Substitutions in a helical minibinder against an archaeal pyridoxine/pyridoxamine 5'-phosphate oxidase

A tyrosine on a short, proline-containing helical stretch marked the binding site on the target, an archaeal pyridoxine/pyridoxamine 5'-phosphate oxidase. The site extended from this stretch to neighbouring strands and mixed nonpolar side chains with charged ones. All structures and binding effects described here were computed, and experiments would be required to confirm them.

Target sequence: MSLKSDIFNVMGGEHVAALATVHDGKPAVRFIALLGLDDLTLIGATMKSSRKVEQIRKNPEASVSIWSGENFSDPYVMIQGHAEVLDDMETKKKFWNPMLEPYFQNPENPDYVIIKFVPRRIEYYHDMTMDVLEGQ

Starting binder sequence: MDDEVRRLFRLLRYVLDNEDKFSVIELMYLIAFFYRKFKYFASRGFDSFESEDDRRLLRRLERLPEAFRSLFSD

Folding the sequences together gives this model.
């Protein structure tokens, strides 16, 4: 079983994740709903008007943490990488899903944008051990 | 159709009375499911919500998305 497959078991699919961004050289963090893809890219809808969008556009450096967790010993990831904001209609329609309807109504909403986060370094914590996947 | 609407309200009551048994992601999908189903029935002419209890459930459903707005706005 590969390290990448083990990491996907934690970060693949839909999660509430912690996303850290840079704001004037300082960390800012909040929760965001993210979808983990097979290539370990993370995708999330957000409001164009949000502070995170402005922060990412000024500095794409970001970090994500995802804990699978109900139990102390459950595995988690800490991820460094880059984020970008995508607002083209093709991308917005591609990642549209029904849970967005109460907030955005439809994929044409100008306040609906996509955060794409590409990992550079993934720290995988499991069984009192840490493994690292880099260069993705 | 009327039986389907009654079952929908029963399911809505169960979810709203048992929110702590669902994850945040699960609740968000359930909200979207109910929004879609009630829009569907309204489009078919079943928009008369006959009891005050039913109207109370719909008001609770309408307020529930606000609990998760920060995932998109912060």
């Amino acid at each position: 079983m590969s390290l990448k497959s083990d990491i996907f078991n934690v970060m693949g699919g839909e999660h509430v994740a912690a996303l850290a961004t840079v704001h004037d050289g300082k960390p800012a963090v909040r929760f965001i709903a993210l979808l983990g893809l097979d290539d370990l890219t993370l995708i999330g809808a957000t409001m164009k008007s949000s502070r995170k969008v402005e922060q990412i556009r000024k500095n794409p450096e970001a970090s994500v943490s995802i804990w699978s967790g109900e139990n102390f010993s459950d595995p988690y990831v800490m991820i460094q990488g880059h984020a970008e904001v995508l607002d083209d209609m093709e991308t917005k329609k591609k990642f549209w899903n029904p849970m967005l309807e109460p907030y955005f109504q439809n994929p044409e909403n100008p306040d609906y944008v996509i955060i794409k986060f590409v990992p550079r370094r993934i720290e995988y914590y499991h069984d009192m051990t840490m493994d690292v996947l880099e260069g993705q | 159709m009327d039986d389907e609407v009654r079952r929908l309200f029963r399911l809505l009551r169960y979810v709203l009375d048992n929110e702590d048994k669902f994850s945040v992601i699960e609740l968000m999908y359930l909200i979207a499911f109910f929004y879609r189903k009630f829009k569907y029935f309204a489009s078919r002419g079943f928009d008369s919500f006959e009891s005050e209890d039913d109207r109370r459930l719909l008001r609770r459903l309408e307020r529930l998305p606000e609990a998760f707005r920060s995932l998109f706005s912060d």

The 74-residue binder met the target mainly through its second and third helices. On the second, Val24 and Ile25 lay against target Val16, Met28 against target Met99 and Tyr103, and Tyr29 against target Met99 and Glu14, forming a hydrogen bond with the latter. Ala32 and Tyr35 rested on target Pro98 and Pro102, respectively. The third helix brought Pro65, Leu71 and Phe72 to the surface, and the terminal Asp74 touched target Arg30. Each mutant was made from, and compared with, the best design up to that point, called the template.

With p.Ser70Ala, the modelled interface deteriorated. Binder position 70, on the third helix, only grazed target Phe31 as either serine or alanine. Elsewhere, binder Ala32 gained contact with target Pro102, while the backbone hydrogen bond from binder Pro65 to target Tyr103 disappeared. Removing the hydroxyl may have shifted how the helix sat, since the local contacts offered no explanation. The starting design remained the template.

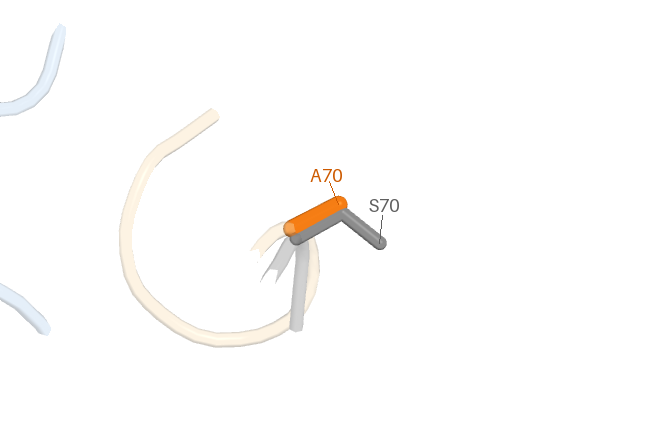
Binder p.Ser70Ala, with no target residue near enough to draw; in the close-ups the old side chain is gray, the new one orange and target residues blue. The close-ups each come from a single predicted structure, whose polar contacts are dashed; the text counts only contacts that most of the models share.

The substitution p.Leu71His caused a large deterioration of the modelled interface. Leucine at this third-helix position had covered target Val16, Phe31 and Ile32, a nonpolar patch on the strands. The histidine mutant could not be placed reliably on the target. A polar, planar imidazole was probably a poor replacement for an aliphatic side chain on such a surface, and Leu71 was retained.

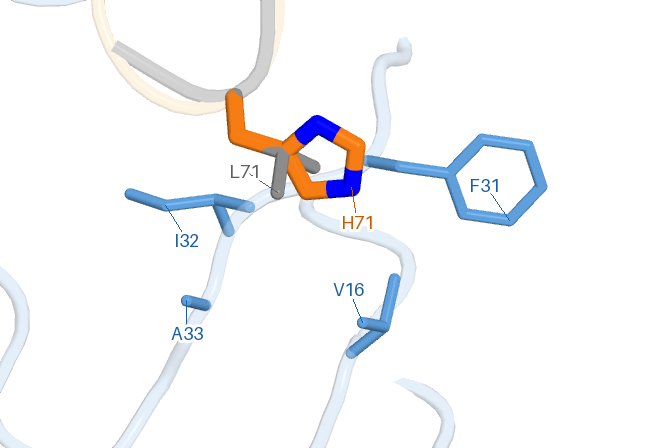
Binder p.Leu71His with target Val16, Phe31, Ile32 and Ala33.

At the next position, p.Phe72Ile made the modelled interface deteriorate sharply. The phenylalanine had occupied a pocket lined by target Ala45, Met47, Leu100, Tyr103 and Phe104, while its backbone hydrogen-bonded to target Thr46, Met47 and Lys52. No dependable binding arrangement emerged with isoleucine. Although hydrophobic, isoleucine is shorter and branches close to the backbone, so it may have been unable to fill the pocket while keeping those bonds aligned. The substitution was discarded.

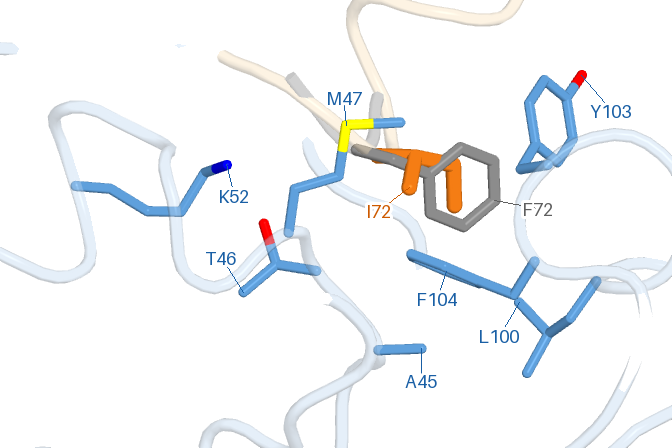
Binder p.Phe72Ile with target Ala45, Thr46, Met47, Lys52, Leu100, Tyr103 and Phe104.

For p.Ser73Phe, the modelled interface deteriorated greatly. Binder Ser73, at the end of the third helix, had made only glancing contact with target Met47, Ser50 and Lys52, and the mutant's position on the target was uncertain. A bulky ring may have crowded this partly polar rim and disturbed the adjacent Phe72. Serine was kept.

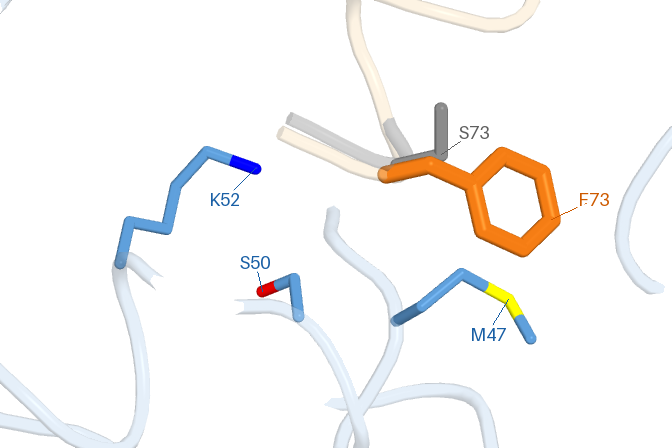
Binder p.Ser73Phe with target Met47, Ser50 and Lys52.

Introducing p.Pro65Val improved the modelled interface. The proline, within the third helix, had touched target Pro102 and Tyr103. Valine gave up the Pro102 contact but still lay against Tyr103 and preserved the backbone hydrogen bond to it. On the second helix, binder Ala32 gained contact with target Pro102, and binder Tyr35 with target Glu101. Valine restores the backbone amide hydrogen that proline lacks, which may have relaxed the helix while leaving a small nonpolar group beside the tyrosine. This mutant became the template.

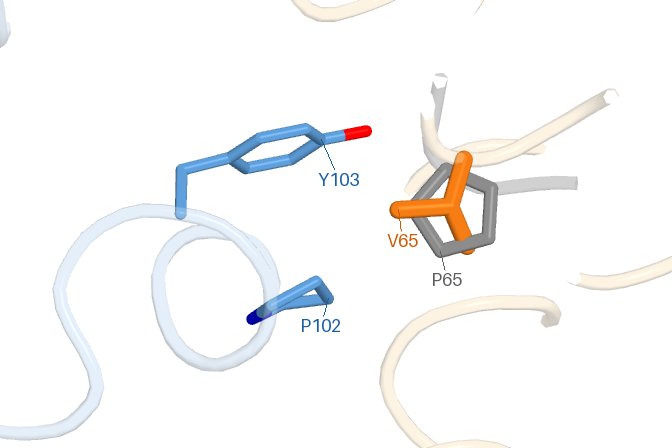
Binder p.Pro65Val with target Pro102 and Tyr103.

On the new template, p.Phe72Leu led the modelled interface to deteriorate. Leucine maintained the backbone hydrogen bonds to target Thr46 and Met47 and the contacts with Ala45, Met47, Tyr103 and Phe104, but it no longer reached Leu100. Its branch lies farther from the backbone than that of isoleucine, which may explain the milder penalty. It nevertheless appeared to fill the pocket less completely than an aromatic ring, and was not adopted.

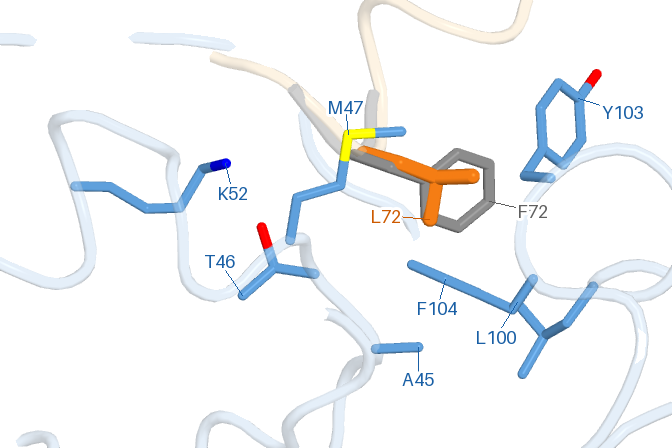
Binder p.Phe72Leu with target Ala45, Thr46, Met47, Lys52, Leu100, Tyr103 and Phe104.

With p.Asp74Ser, the modelled interface improved. In the template, the binder's terminal aspartate had touched target Arg30, formed a salt bridge with Arg51 and made a backbone hydrogen bond to Lys52. Serine retained only the Arg30 contact, so the contacts did not account for the gain. An exposed salt bridge at a flexible chain end can contribute little, and this one was evidently dispensable in the model. The template now carried p.Pro65Val + p.Asp74Ser.

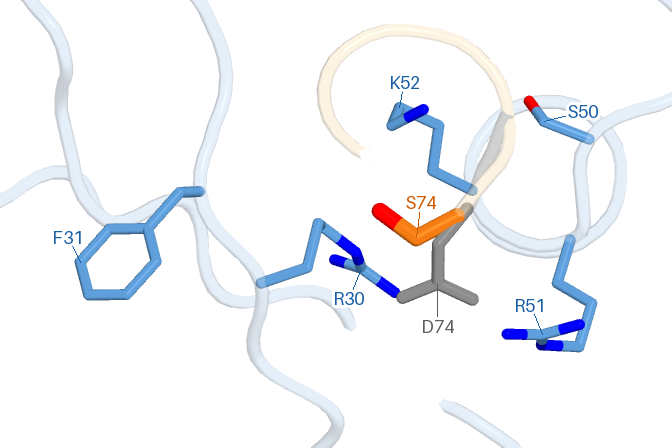
Binder p.Asp74Ser with target Arg30, Phe31, Ser50, Arg51 and Lys52.

The modelled interface deteriorated with p.Arg36Tyr. Binder Arg36, on the second helix, had formed a salt bridge with target Glu101. Tyrosine still lay against the glutamate but could not pair with its charge. Unlike the terminal salt bridge, this one projected from a helix and appeared to be useful, so the arginine stayed.

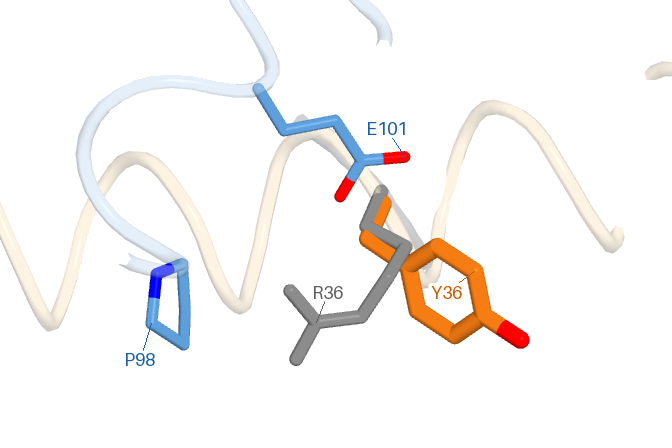
Binder p.Arg36Tyr with target Pro98 and Glu101.

The charge reversal p.Arg7Glu left the modelled interface essentially unchanged. Position 7 lay on the binder's first helix, and neither side chain made a persistent contact with the target. Charge this far from the site seemed to matter little, and the template was left as it was.

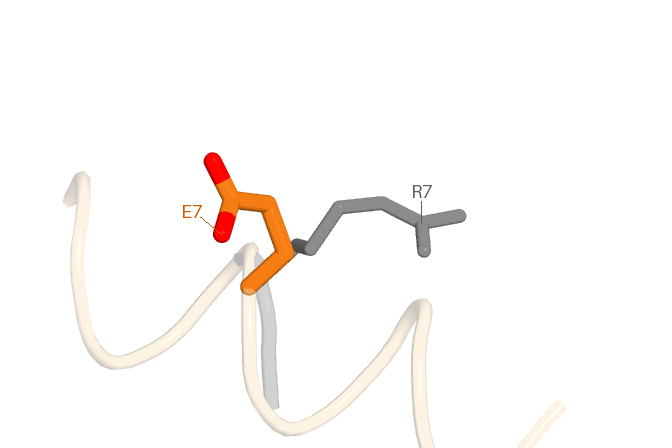
Binder p.Arg7Glu, with no target residue near enough to draw.

After p.Val24Ala, the modelled interface was about the same. The second-helix valine had rested on target Val16, which the shorter alanine only brushed. Binder Leu71 picked up a contact with Val16, possibly compensating for the lost methyl groups. With no clear gain, the substitution was not carried forward.

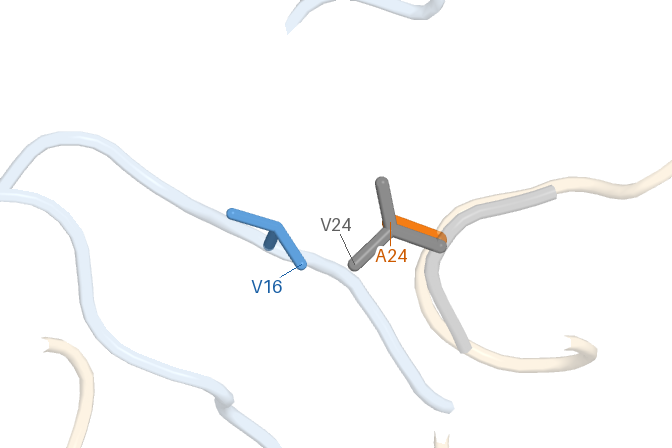
Binder p.Val24Ala with target Val16.

The mutant p.Ile31Ala showed no appreciable change in the modelled interface. Binder Ile31, also on the second helix, had been at the margin of target Tyr103, and alanine made no lasting contact. Binder Val65 gained contact with target Pro102, while binder Ile25 lost its contact with target Met99. The isoleucine apparently contributed little to the interface, though it remained in the template.

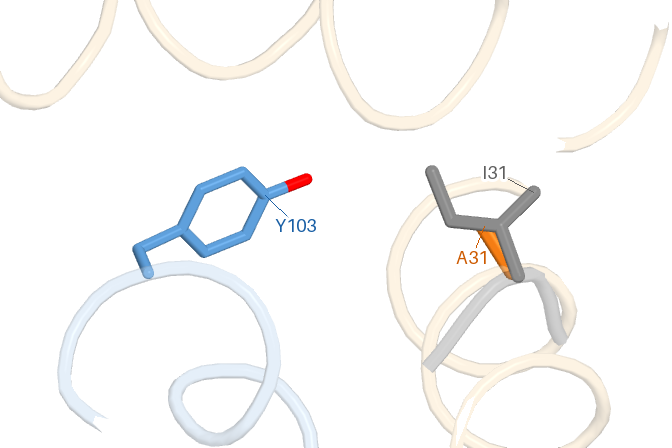
Binder p.Ile31Ala with target Tyr103.

Making p.Ala32Arg caused the modelled interface to deteriorate. The second-helix alanine had fitted against target Met99 and Pro102. Arginine kept both contacts and added Pro98 and a salt bridge with Glu101, and binder Ile31, Phe68 and Arg69 gained contacts with target Pro102, Tyr103 and Met47, respectively. However, binder Val65 lost its backbone hydrogen bond to target Tyr103, and binder Ile25 and Leu71 parted from target Met99 and Ile32, respectively. The long side chain seemed to have shifted the binder at a cost that the new salt bridge did not repay, and it was rejected.

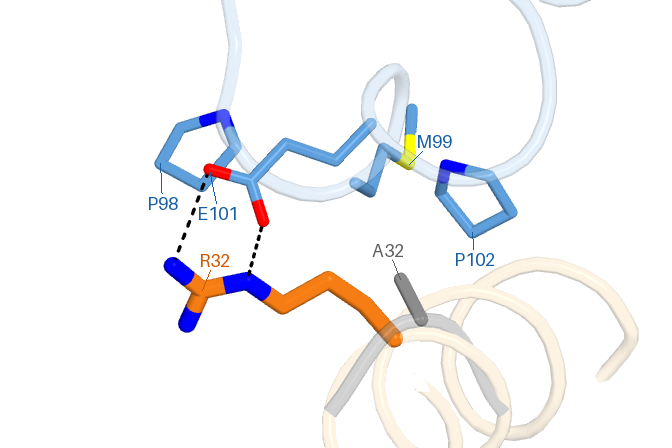
Binder p.Ala32Arg with target Pro98, Met99, Glu101 and Pro102.

With p.Ala32Leu, the modelled interface also deteriorated. Leucine touched target Pro98 and Glu101 in place of Met99 and Pro102. Binder Ile31, Phe68 and Arg69 gained the same contacts as in the arginine mutant, and the Ile25 contact with target Met99 and the Val65 hydrogen bond were again lost. Such similar effects from a charged and a nonpolar residue pointed to size as the problem. Ala32 was retained.

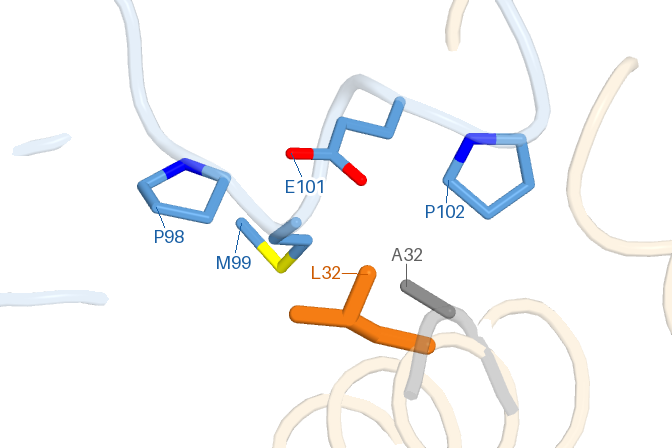
Binder p.Ala32Leu with target Pro98, Met99, Glu101 and Pro102.

A large deterioration of the modelled interface followed p.Phe72Lys. The mutant had no trustworthy placement on the target, so the pocket contacts and backbone hydrogen bonds of Phe72 had no identifiable counterparts. Burying a charged amine among target Met47, Leu100 and Phe104 would be costly, and a flexible chain would reproduce little of the ring's shape. The template was unchanged.

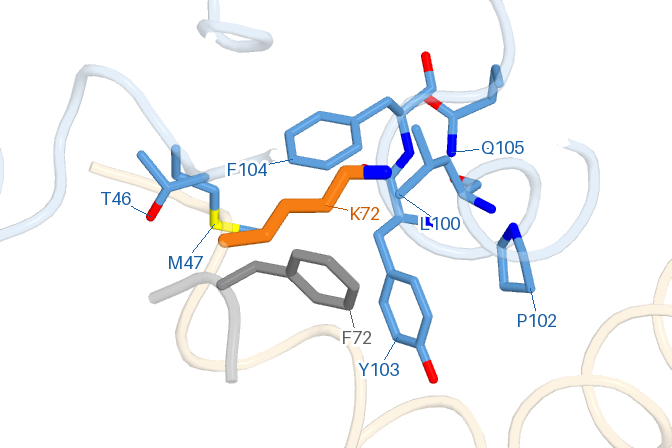
Binder p.Phe72Lys, laid onto the earlier design's pose, with target Thr46, Met47, Leu100, Pro102, Tyr103, Phe104 and Gln105.

With p.Tyr35Leu, the modelled interface held roughly steady. Leucine at this second-helix position lay on target Pro102 as tyrosine had, although binder Ile25 lost contact with target Met99. A nonpolar surface against the proline seemed sufficient, without need for the ring or hydroxyl. Leucine offered no clear advantage and was not adopted.

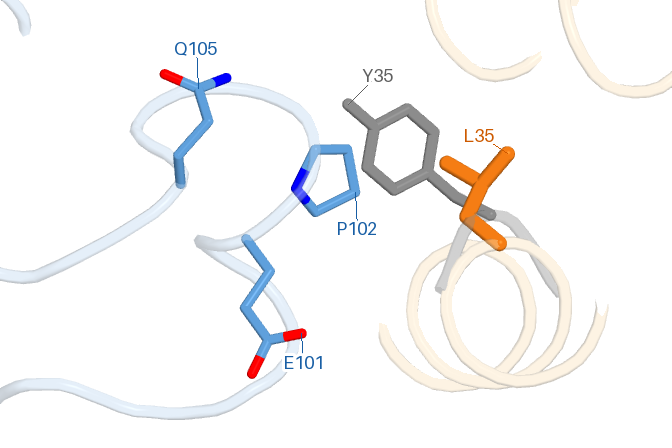
Binder p.Tyr35Leu with target Glu101, Pro102 and Gln105.

The modelled interface deteriorated severely with p.Phe72Val. Valine still touched target Leu100, Tyr103 and Phe104 and kept the backbone-to-backbone hydrogen bond with Met47. It lost the packing against Ala45 and Met47 and the hydrogen bonds to Thr46 and Lys52. Binder Leu71 gained contact with target Val16 and a backbone bond with Ala33, and binder Ser73 settled against target Met47, but these did not compensate. As with isoleucine, a short side chain branching near the backbone appeared unable to span the pocket, and Phe72 was kept.

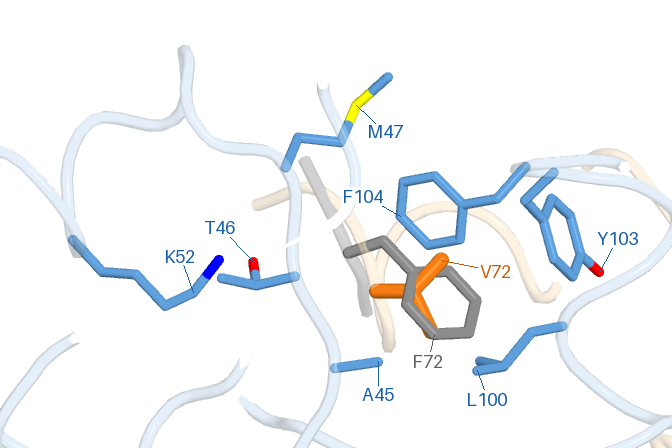
Binder p.Phe72Val with target Ala45, Thr46, Met47, Lys52, Leu100, Tyr103 and Phe104.

The best design overall was p.Pro65Val + p.Asp74Ser. Its modelled interface was greatly improved over the starting design and was predicted with confidence.

Final binder sequence: MDDEVRRLFRLLRYVLDNEDKFSVIELMYLIAFFYRKFKYFASRGFDSFESEDDRRLLRRLERLVEAFRSLFSS

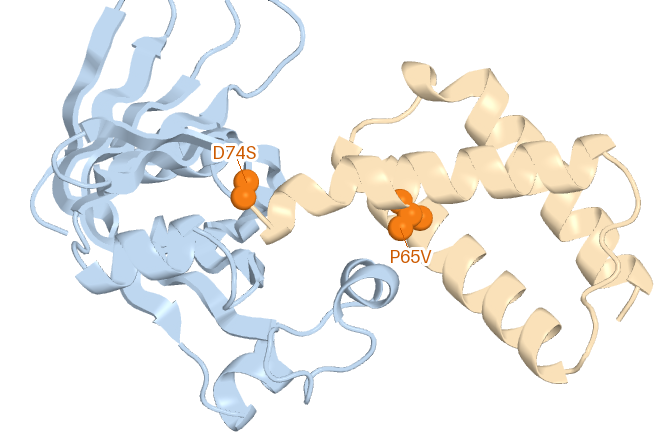
The final complex, with the target in pale blue, the binder in pale orange and the side chains that differ from the start as orange spheres.

The predictions favored a binder anchored by Phe72, with its ring in the pocket of target Ala45, Met47, Leu100, Tyr103 and Phe104 and its backbone bonded to target Thr46, Met47 and Lys52. Beside it, they favored nonpolar Leu71 on target Phe31 and Ile32, and small serines at positions 73 and 74. Valine was preferred to proline at position 65, against target Tyr103, and each mutant seen to lose the backbone hydrogen bond there fared worse. On the second helix, the predictions favored a small residue at position 32 and a positive charge at position 36, opposite target Glu101. Ile25, Met28 and Tyr29 covered target Met99 and its surroundings but were not varied, while positions 7, 24, 31 and 35 tolerated the substitutions tried. The changes to avoid were aliphatic or charged replacements at 72, histidine at 71, alanine at 70, bulk at 32 or 73, and loss of the charge at 36.